# Reading a minibinder's interface with an ester cyclase

The starting design is a 77-residue helical minibinder that lays its first helix against the N-terminal region of an ester cyclase from Geodermatophilus, while its second helix reaches the very start of the target chain. All structures and binding effects here come from computation, and none is an experimental measurement.

Target sequence: MSEAVFRAHIEQIWNDQDPAGIERFIARTYRGHDPAEPETIVGVDGYKEHFRVLTTAFPDMRITIEETLGVADRVTARWFVEATHRGDFGGIPPTGVRVRVQGISVVRIASRQLVEEHGITDALGLMRQLGVVPGTVRPPSILV

Starting design: GYLEELKVYFKVYKDATPEEIKALLKELYEDAVKEGKAEEFLKDFKEALKGAEGAELIKKIMGEVMKEVAAEQAAAQ

Folding the sequences together gives this model.
């Protein structure tokens, strides 16, 4: 169940860019966290704003889910986004660059809706591809 | 209703194995039964199945799911 809900919300909201999916799959109590995001995404309204920001910057974005693991009400997902930077993105004017950005999400599902999400998005990789951080910086591995 | 939600599930599961499809349908149907909405679910299932790729297989699997849930309910009584 949880894996199906996660896959369905990605497809309708992000890949089809159909905001009816937000009302369907996002709980009123939803909270989304990612260290790359300045603030917690709160509720349906917060999710809609998040959707607007990303689809403005990356109108052709498409998410591919590489794997999901579900246990009870929890889903872990590994994914990547392909997109072209064609709109304003947090004050970065459109660069025209095609990007590929990886991420991982851990999500709690209740009543066929996302209730809580903790994501890690490769924001450094994104900023390097957009040319706003030097591509020559190679930090040592911190893989644990 | 279940109609639009089922259309999304059928789209994302179009290449899934029969076992994956069965697990999905069983969980959905069990939830509908618990909520007293089994009739509504099956009506929407039949409608969503129109135009779905692999409709005959999905229909067969749903029949198996219904039998299993009915048997599980009888054993629990």
């Amino acid at each position: 169940m949880s894996e199906a809900v996660f896959r369905a919300h990605i497809e309708q909201i992000w890949n089809d860019q159909d905001p009816a999916g937000i009302e369907r799959f996002i709980a009123r109590t939803y909270r989304g966290h990612d260290p790359a995001e300045p603030e917690t995404i709160v509720g349906v309204d917060g999710y809609k704003e998040h959707f607007r920001v990303l689809t403005t910057a990356f109108p052709d974005m498409r998410i591919t889910i590489e794997e999901t693991l579900g246990v009870a009400d929890r889903v872990t997902a590994r994914w990547f986004v392909e997109a072209t930077h064609r709109g304003d993105f947090g004050g970065i004017p459109p660069t025209g660059v095609r990007v590929r950005v990886q991420g991982i999400s851990v999500v709690r599902i209740a009543s066929r809706q996302l209730v809580e999400e903790h994501g890690i998005t490769d924001a450094l990789g994104l900023m390097r591809q957009l040319g706003v951080v030097p591509g020559t910086v190679r930090p040592p591995s911190i893989l644990v | 209703g279940y109609l639009e939600e089922l259309k999304v599930y059928f789209k994302v599961y179009k290449d899934a194995t029969p076992e994956e499809i069965k697990a999905l349908l069983k969980e959905l149907y069990e939830d509908a039964v618990k909520e007293g909405k089994a009739e509504e679910f099956l009506k929407d299932f039949k409608e969503a199945l129109k135009g779905a790729e692999g409709a005959e297989l999905i229909k067969k699997i749903m029949g198996e799911v219904m039998k299993e849930v009915a048997a599980e309910q009888a054993a629990a009584q």

On the binder's first helix, V8, Y9, V12 and Y13 cover a stretch of the target comprising A4, R7, A8, E11 and Q12. The binder's E5 and K11 add salt bridges, and its E27 and L28 meet the target's M1. Each variant is made from, and compared with, the best design so far, called the baseline.

## K11->R + L28->N

The binder's K11 forms salt bridges with the target's E11 and D16, and its L28 rests on the target's M1. What happens with arginine and asparagine in their places?

Prediction: Computed binding goes down sharply, and the baseline stays. The variant finds no reliable placement on the target. Asparagine gives up a hydrophobic surface and arginine changes the geometry of the charge, but either could be responsible.

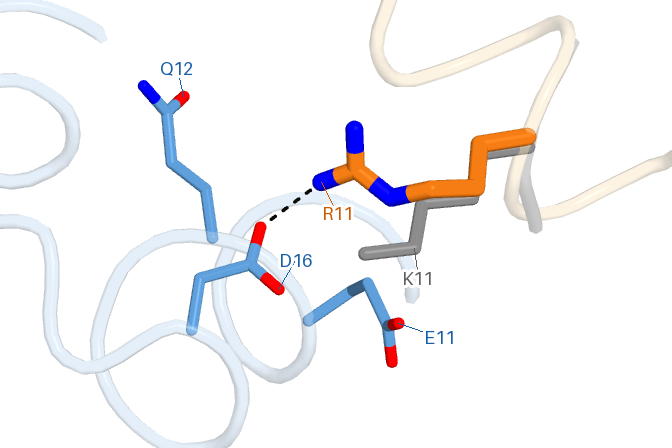
K11->R beside the target's E11, Q12 and D16, with the old side chain gray, the new one orange and target residues blue. These views use one predicted model apiece and draw its polar contacts as dashes; some don't hold up in repeat predictions, and the text doesn't count them.

## E5->D + L28->P

The binder's E5 lies against the target's R24, F25 and R112, pairing with the charge of R112. Can it be shortened while L28, on the target's M1, becomes proline?

Prediction: The pair is very harmful and is dropped. No dependable complex emerges. Proline lacks the backbone NH that a helix needs, making it a plausible culprit, though the shorter acid may contribute.

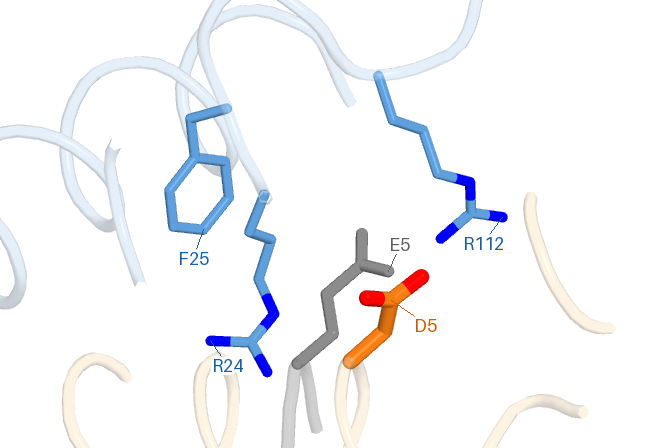
E5->D with the target's R24, F25 and R112.

## Y13->F

The binder's Y13 touches the target's A4. Does its hydroxyl group matter?

Prediction: Removing it makes a far better predicted binder, which becomes the baseline. F13 itself has no lasting contact with the target. Instead, the binder's Y9 moves from the target's A4 to V5 and F25, and its V12 gains the target's A8. The binder's E5 loses the target's F25, and its L28 leaves M1. The benefit may therefore be indirect, through a change in how the helix seats.

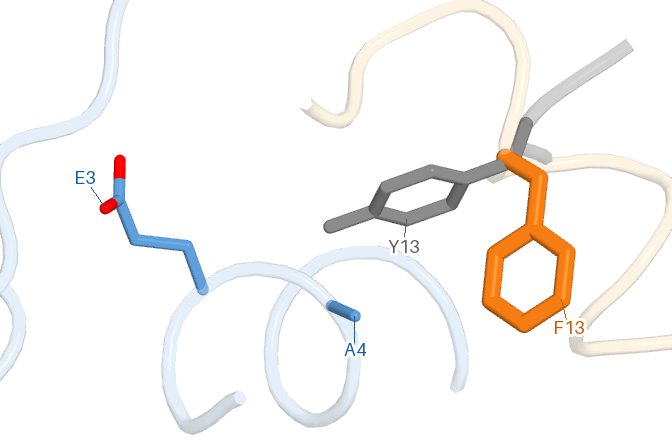
Y13->F near the target's E3 and A4.

## V12->W

The binder's V12 nestles among the target's R7, A8 and E11. Would tryptophan do more there?

Prediction: Computed binding goes down steeply, so valine stays. The variant has no well-defined bound position. Valine probably fills the available room already, and a large double ring would push the helices apart.

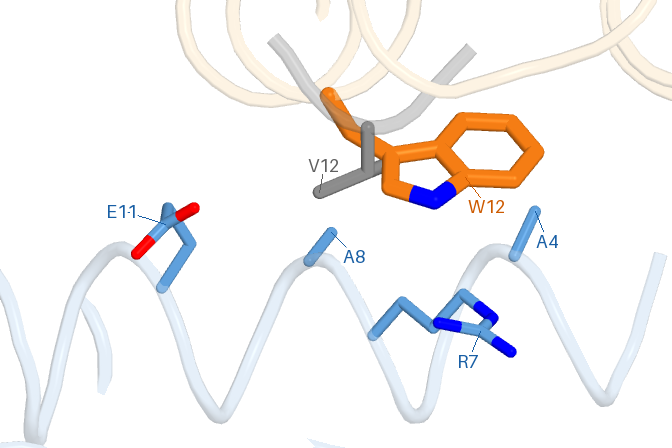
V12->W among the target's A4, R7, A8 and E11.

## A16->V

The binder's A16, in the loop after the first helix, makes no regular contact with the target. What does a larger side chain do?

Prediction: Valine is helpful and joins the baseline. It reaches the target's E3 and A4, apparently filling space that alanine leaves empty. The gain comes even though the binder's K11 loses its salt bridge to the target's E11.

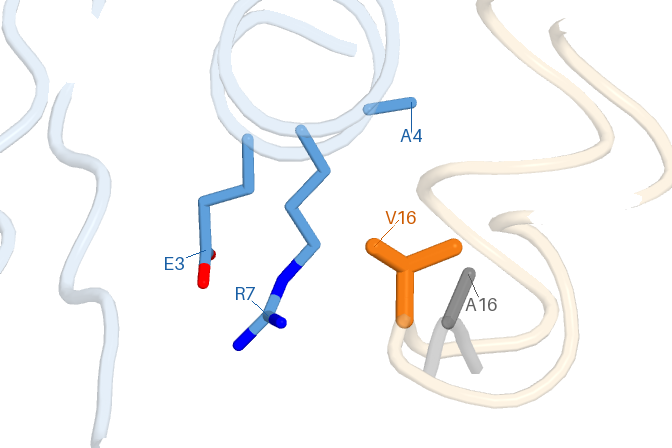
A16->V with the target's E3, A4 and R7.

## E5->F + L28->K

In the current baseline, the binder's E5 leans on the target's R24, and its L28 on the target's R112. How do an aromatic ring and a positive charge fare here?

Prediction: This is a much poorer predicted binder, and it is set aside. Its placement is too uncertain to read contacts from. Lysine could repel R112, and phenylalanine removes an acid beside R24, but the two effects cannot be separated.

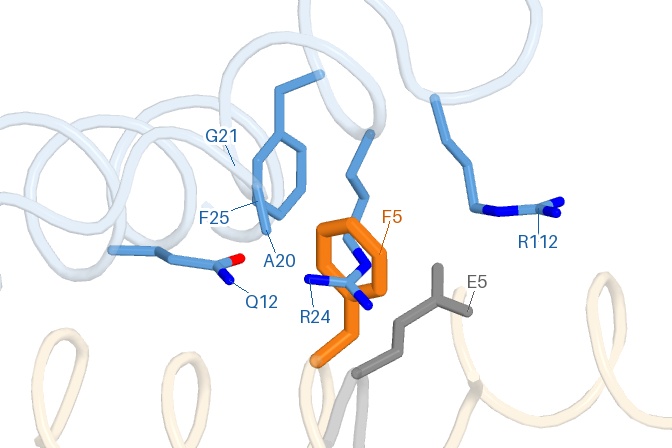
E5->F, with the variant laid onto the earlier design's pose, near target residues including R24, F25 and R112.

## E5->D

The binder's E5 rests against the target's R24. What does aspartate do on its own?

Prediction: Computed binding goes down, and glutamate is retained. D5 does form a salt bridge with R24, so a new charge pair is no guarantee of improvement. Glutamate's longer chain may fit better along the arginine, and it also favors a helix more than aspartate does.

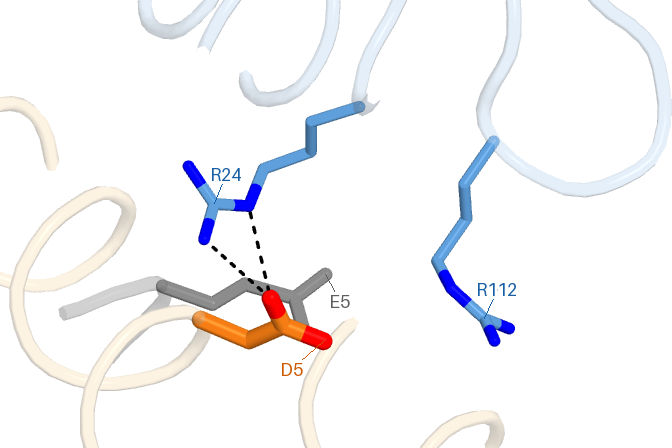
E5->D with the target's R24 and R112.

## E4->D + E27->D

The binder's E4 only grazes the target's R24. Its E27 touches the target's M1 and R112 and forms a salt bridge with the latter. What if both acids are shortened?

Prediction: Together the replacements are helpful, and both enter the baseline. D4 remains marginal. D27 keeps the M1 contact and the salt bridge while no longer lying along R112, and the binder's A23 now meets M1. The second helix may settle closer, although neither replacement can be credited alone.

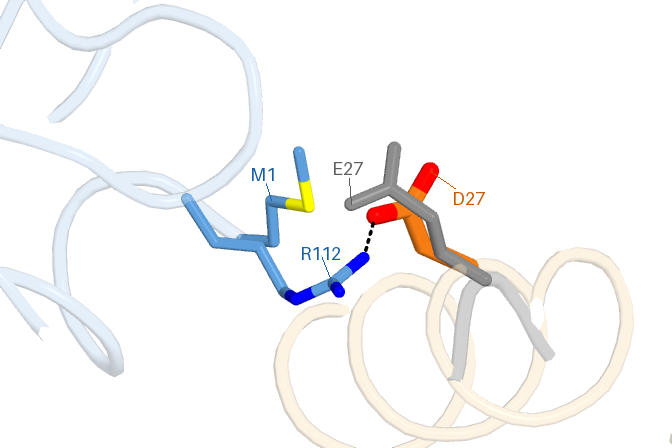
E27->D with the target's M1 and R112.

## D15->E

The binder's D15 sits against the target's R7. Does a longer acid change anything?

Prediction: The replacement is harmless but brings no gain, so D15 stays. E15 touches the same arginine, suggesting that exact length matters little here.

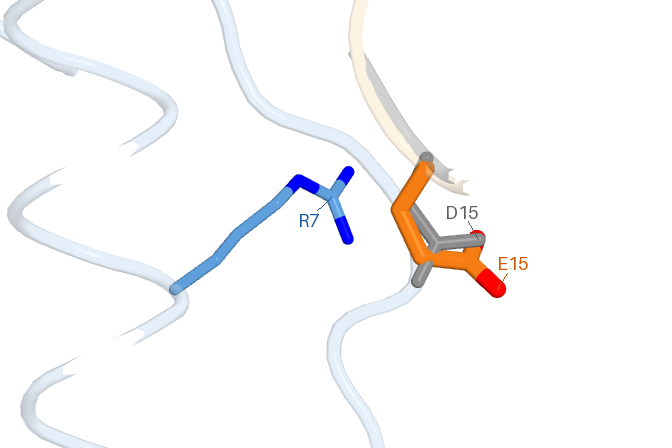
D15->E beside the target's R7.

## E20->F

The binder's E20 hydrogen-bonds to the backbone of the target's M1, E3 and A4 and touches M1 and E3, close to the negative charge of E3. Is a neutral ring preferable?

Prediction: Phenylalanine is very harmful and is not kept. It retains only contact with E3. A carboxylate can cap the exposed backbone NH groups where a helix begins, and losing those bonds probably costs far more than relieving the repulsion gains.

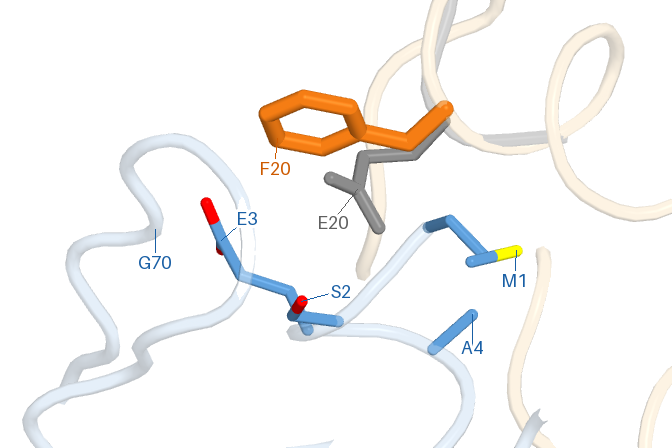
E20->F with the target's M1, S2, E3, A4 and G70.

## D15->T + L24->V

The binder's D15 contacts the target's R7, while its L24 touches the target's M1 and R112. What follows from threonine and valine at these positions?

Prediction: Computed binding stays about level, and the baseline is unchanged. T15 still meets R7, V24 keeps M1 but loses R112, and the binder's K11 gains contact with the target's E11. Neither the charge at 15 nor the reach of 24 to R112 appears essential.

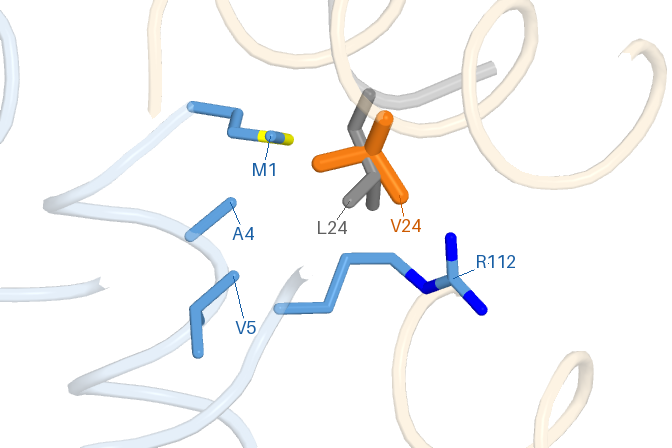
L24->V with the target's M1, A4, V5 and R112.

## L24->H

Can histidine take over the contacts of the binder's L24 with the target's M1 and R112?

Prediction: It gives a far poorer predicted binder, so leucine remains. H24 keeps R112 but loses M1, the reverse of valine. This points to hydrophobic contact with the methionine as the important job, one that a polar ring does poorly.

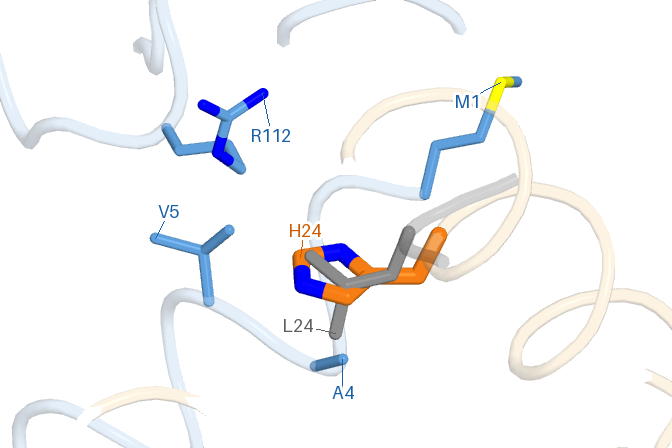
L24->H with the target's M1, A4, V5 and R112.

## L24->I

What about isoleucine, which branches differently, where the binder's L24 meets the target's M1 and R112?

Prediction: The change is harmless, with no advantage to carry forward. I24 holds on to M1 and trades R112 for the target's A4, again consistent with M1 being the partner that matters.

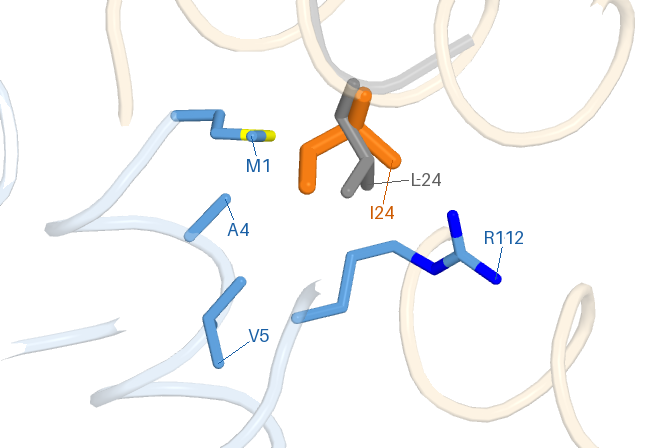
L24->I with the target's M1, A4, V5 and R112.

## E5->Y

The binder's E5 lies on the target's R24. How does tyrosine compare?

Prediction: Computed binding goes down, and E5 stays. Y5 touches the target's R24 and F25 and hydrogen-bonds to R112, and the binder's K11 gains contact with the target's E11. However, the binder's V8 loses the target's F25. The ring may displace useful packing while also giving up a charge that suits the nearby arginines.

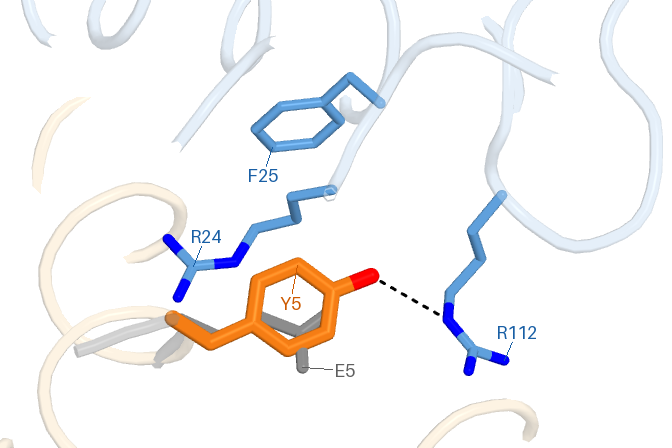
Tyrosine replacing the binder's E5, with the target's R24, F25 and R112.

## D4->T

The binder's D4 just brushes the target's R24. Is its charge needed?

Prediction: Threonine is essentially neutral and is not adopted. It skims the target's Q12 and R24, as befits a position on the rim. The binder's K11 gains the target's E11 and its V8 loses F25 here too, so that shift alone seems unlikely to explain the tyrosine result.

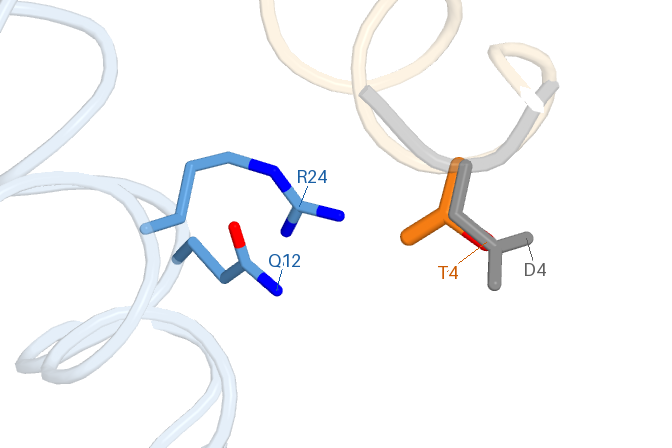
D4->T near the target's Q12 and R24.

## L24->V + K46->E

The binder's L24 touches the target's M1 and R112, whereas its K46, on the third helix, has no consistent target contact. What does valine do alongside a charge reversal?

Prediction: Computed binding hardly moves, and the baseline stands. V24 again keeps M1, and E46 makes no lasting contact, which probably explains why the reversal is tolerated.

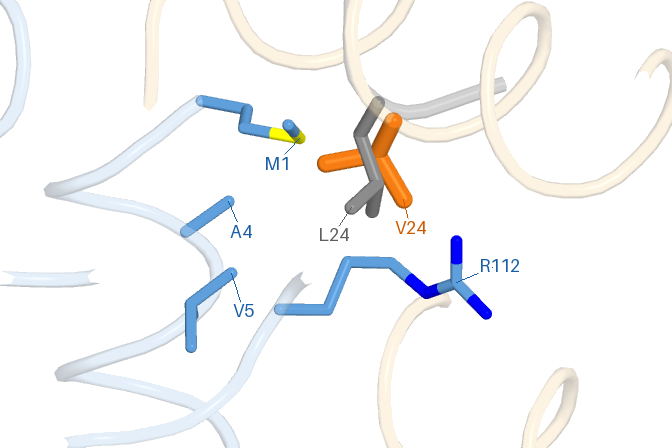
L24->V with the target's M1, A4, V5 and R112.

## E20->Y + L24->M

The binder's E20 bonds to the backbone of the target's M1, E3 and A4, and its L24 contacts the target's M1 and R112. Can tyrosine and methionine fill these roles?

Prediction: The combination is very harmful and is discarded. M24 preserves leucine's partners, but Y20 touches and hydrogen-bonds only to E3. The binder's V16 also loses the target's E3, and its A23 loses M1. Given the phenylalanine result, position 20 is the likelier cause, though methionine is not tested alone.

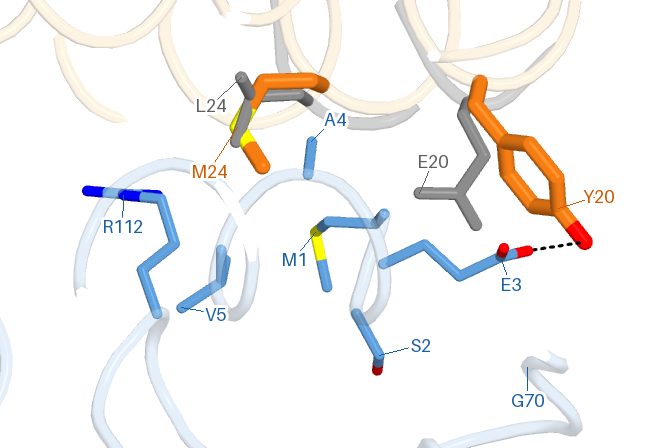
E20->Y + L24->M with target residues including M1, E3, A4 and R112.

## The best design

The best design carries E4->D + Y13->F + A16->V + E27->D. It is a far better predicted binder than the starting design, with a well-defined modelled interface.

Final sequence: GYLDELKVYFKVFKDVTPEEIKALLKDLYEDAVKEGKAEEFLKDFKEALKGAEGAELIKKIMGEVMKEVAAEQAAAQ

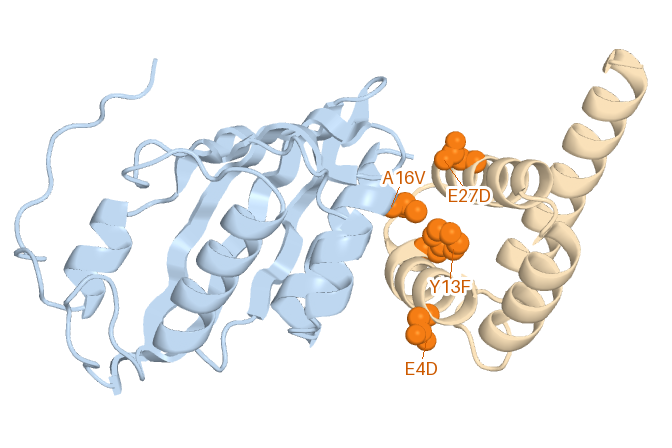
The whole final complex, with the target pale blue, the binder pale orange and side chains that differ from the start as orange spheres.

## What this target wants from a binder

The predictions favor close, mostly hydrophobic packing along the binder's first helix, where V8, Y9 and V12 cover the target's A8 and its neighbors and V8 and Y9 reach F25. They favor valine over tryptophan at binder position 12, phenylalanine over tyrosine at 13, and valine over alanine at 16. Glutamate does better than aspartate or tyrosine at 5, while 4 and 15 tolerate other polar residues.

On the second helix, they favor glutamate at 20 to bond with the target's N-terminal backbone, and leucine, isoleucine or valine at 24 to cover the target's M1. At the edges, the best model pairs the binder's K11 with the target's D16, and surrounds the target's R112 with the binder's D27, L28 and D31.

The clearest things to avoid are bulk at binder position 12, aromatic rings at 20 and histidine at 24. Replacing L28 with asparagine, proline or lysine also looks risky, although each is tested only alongside another replacement.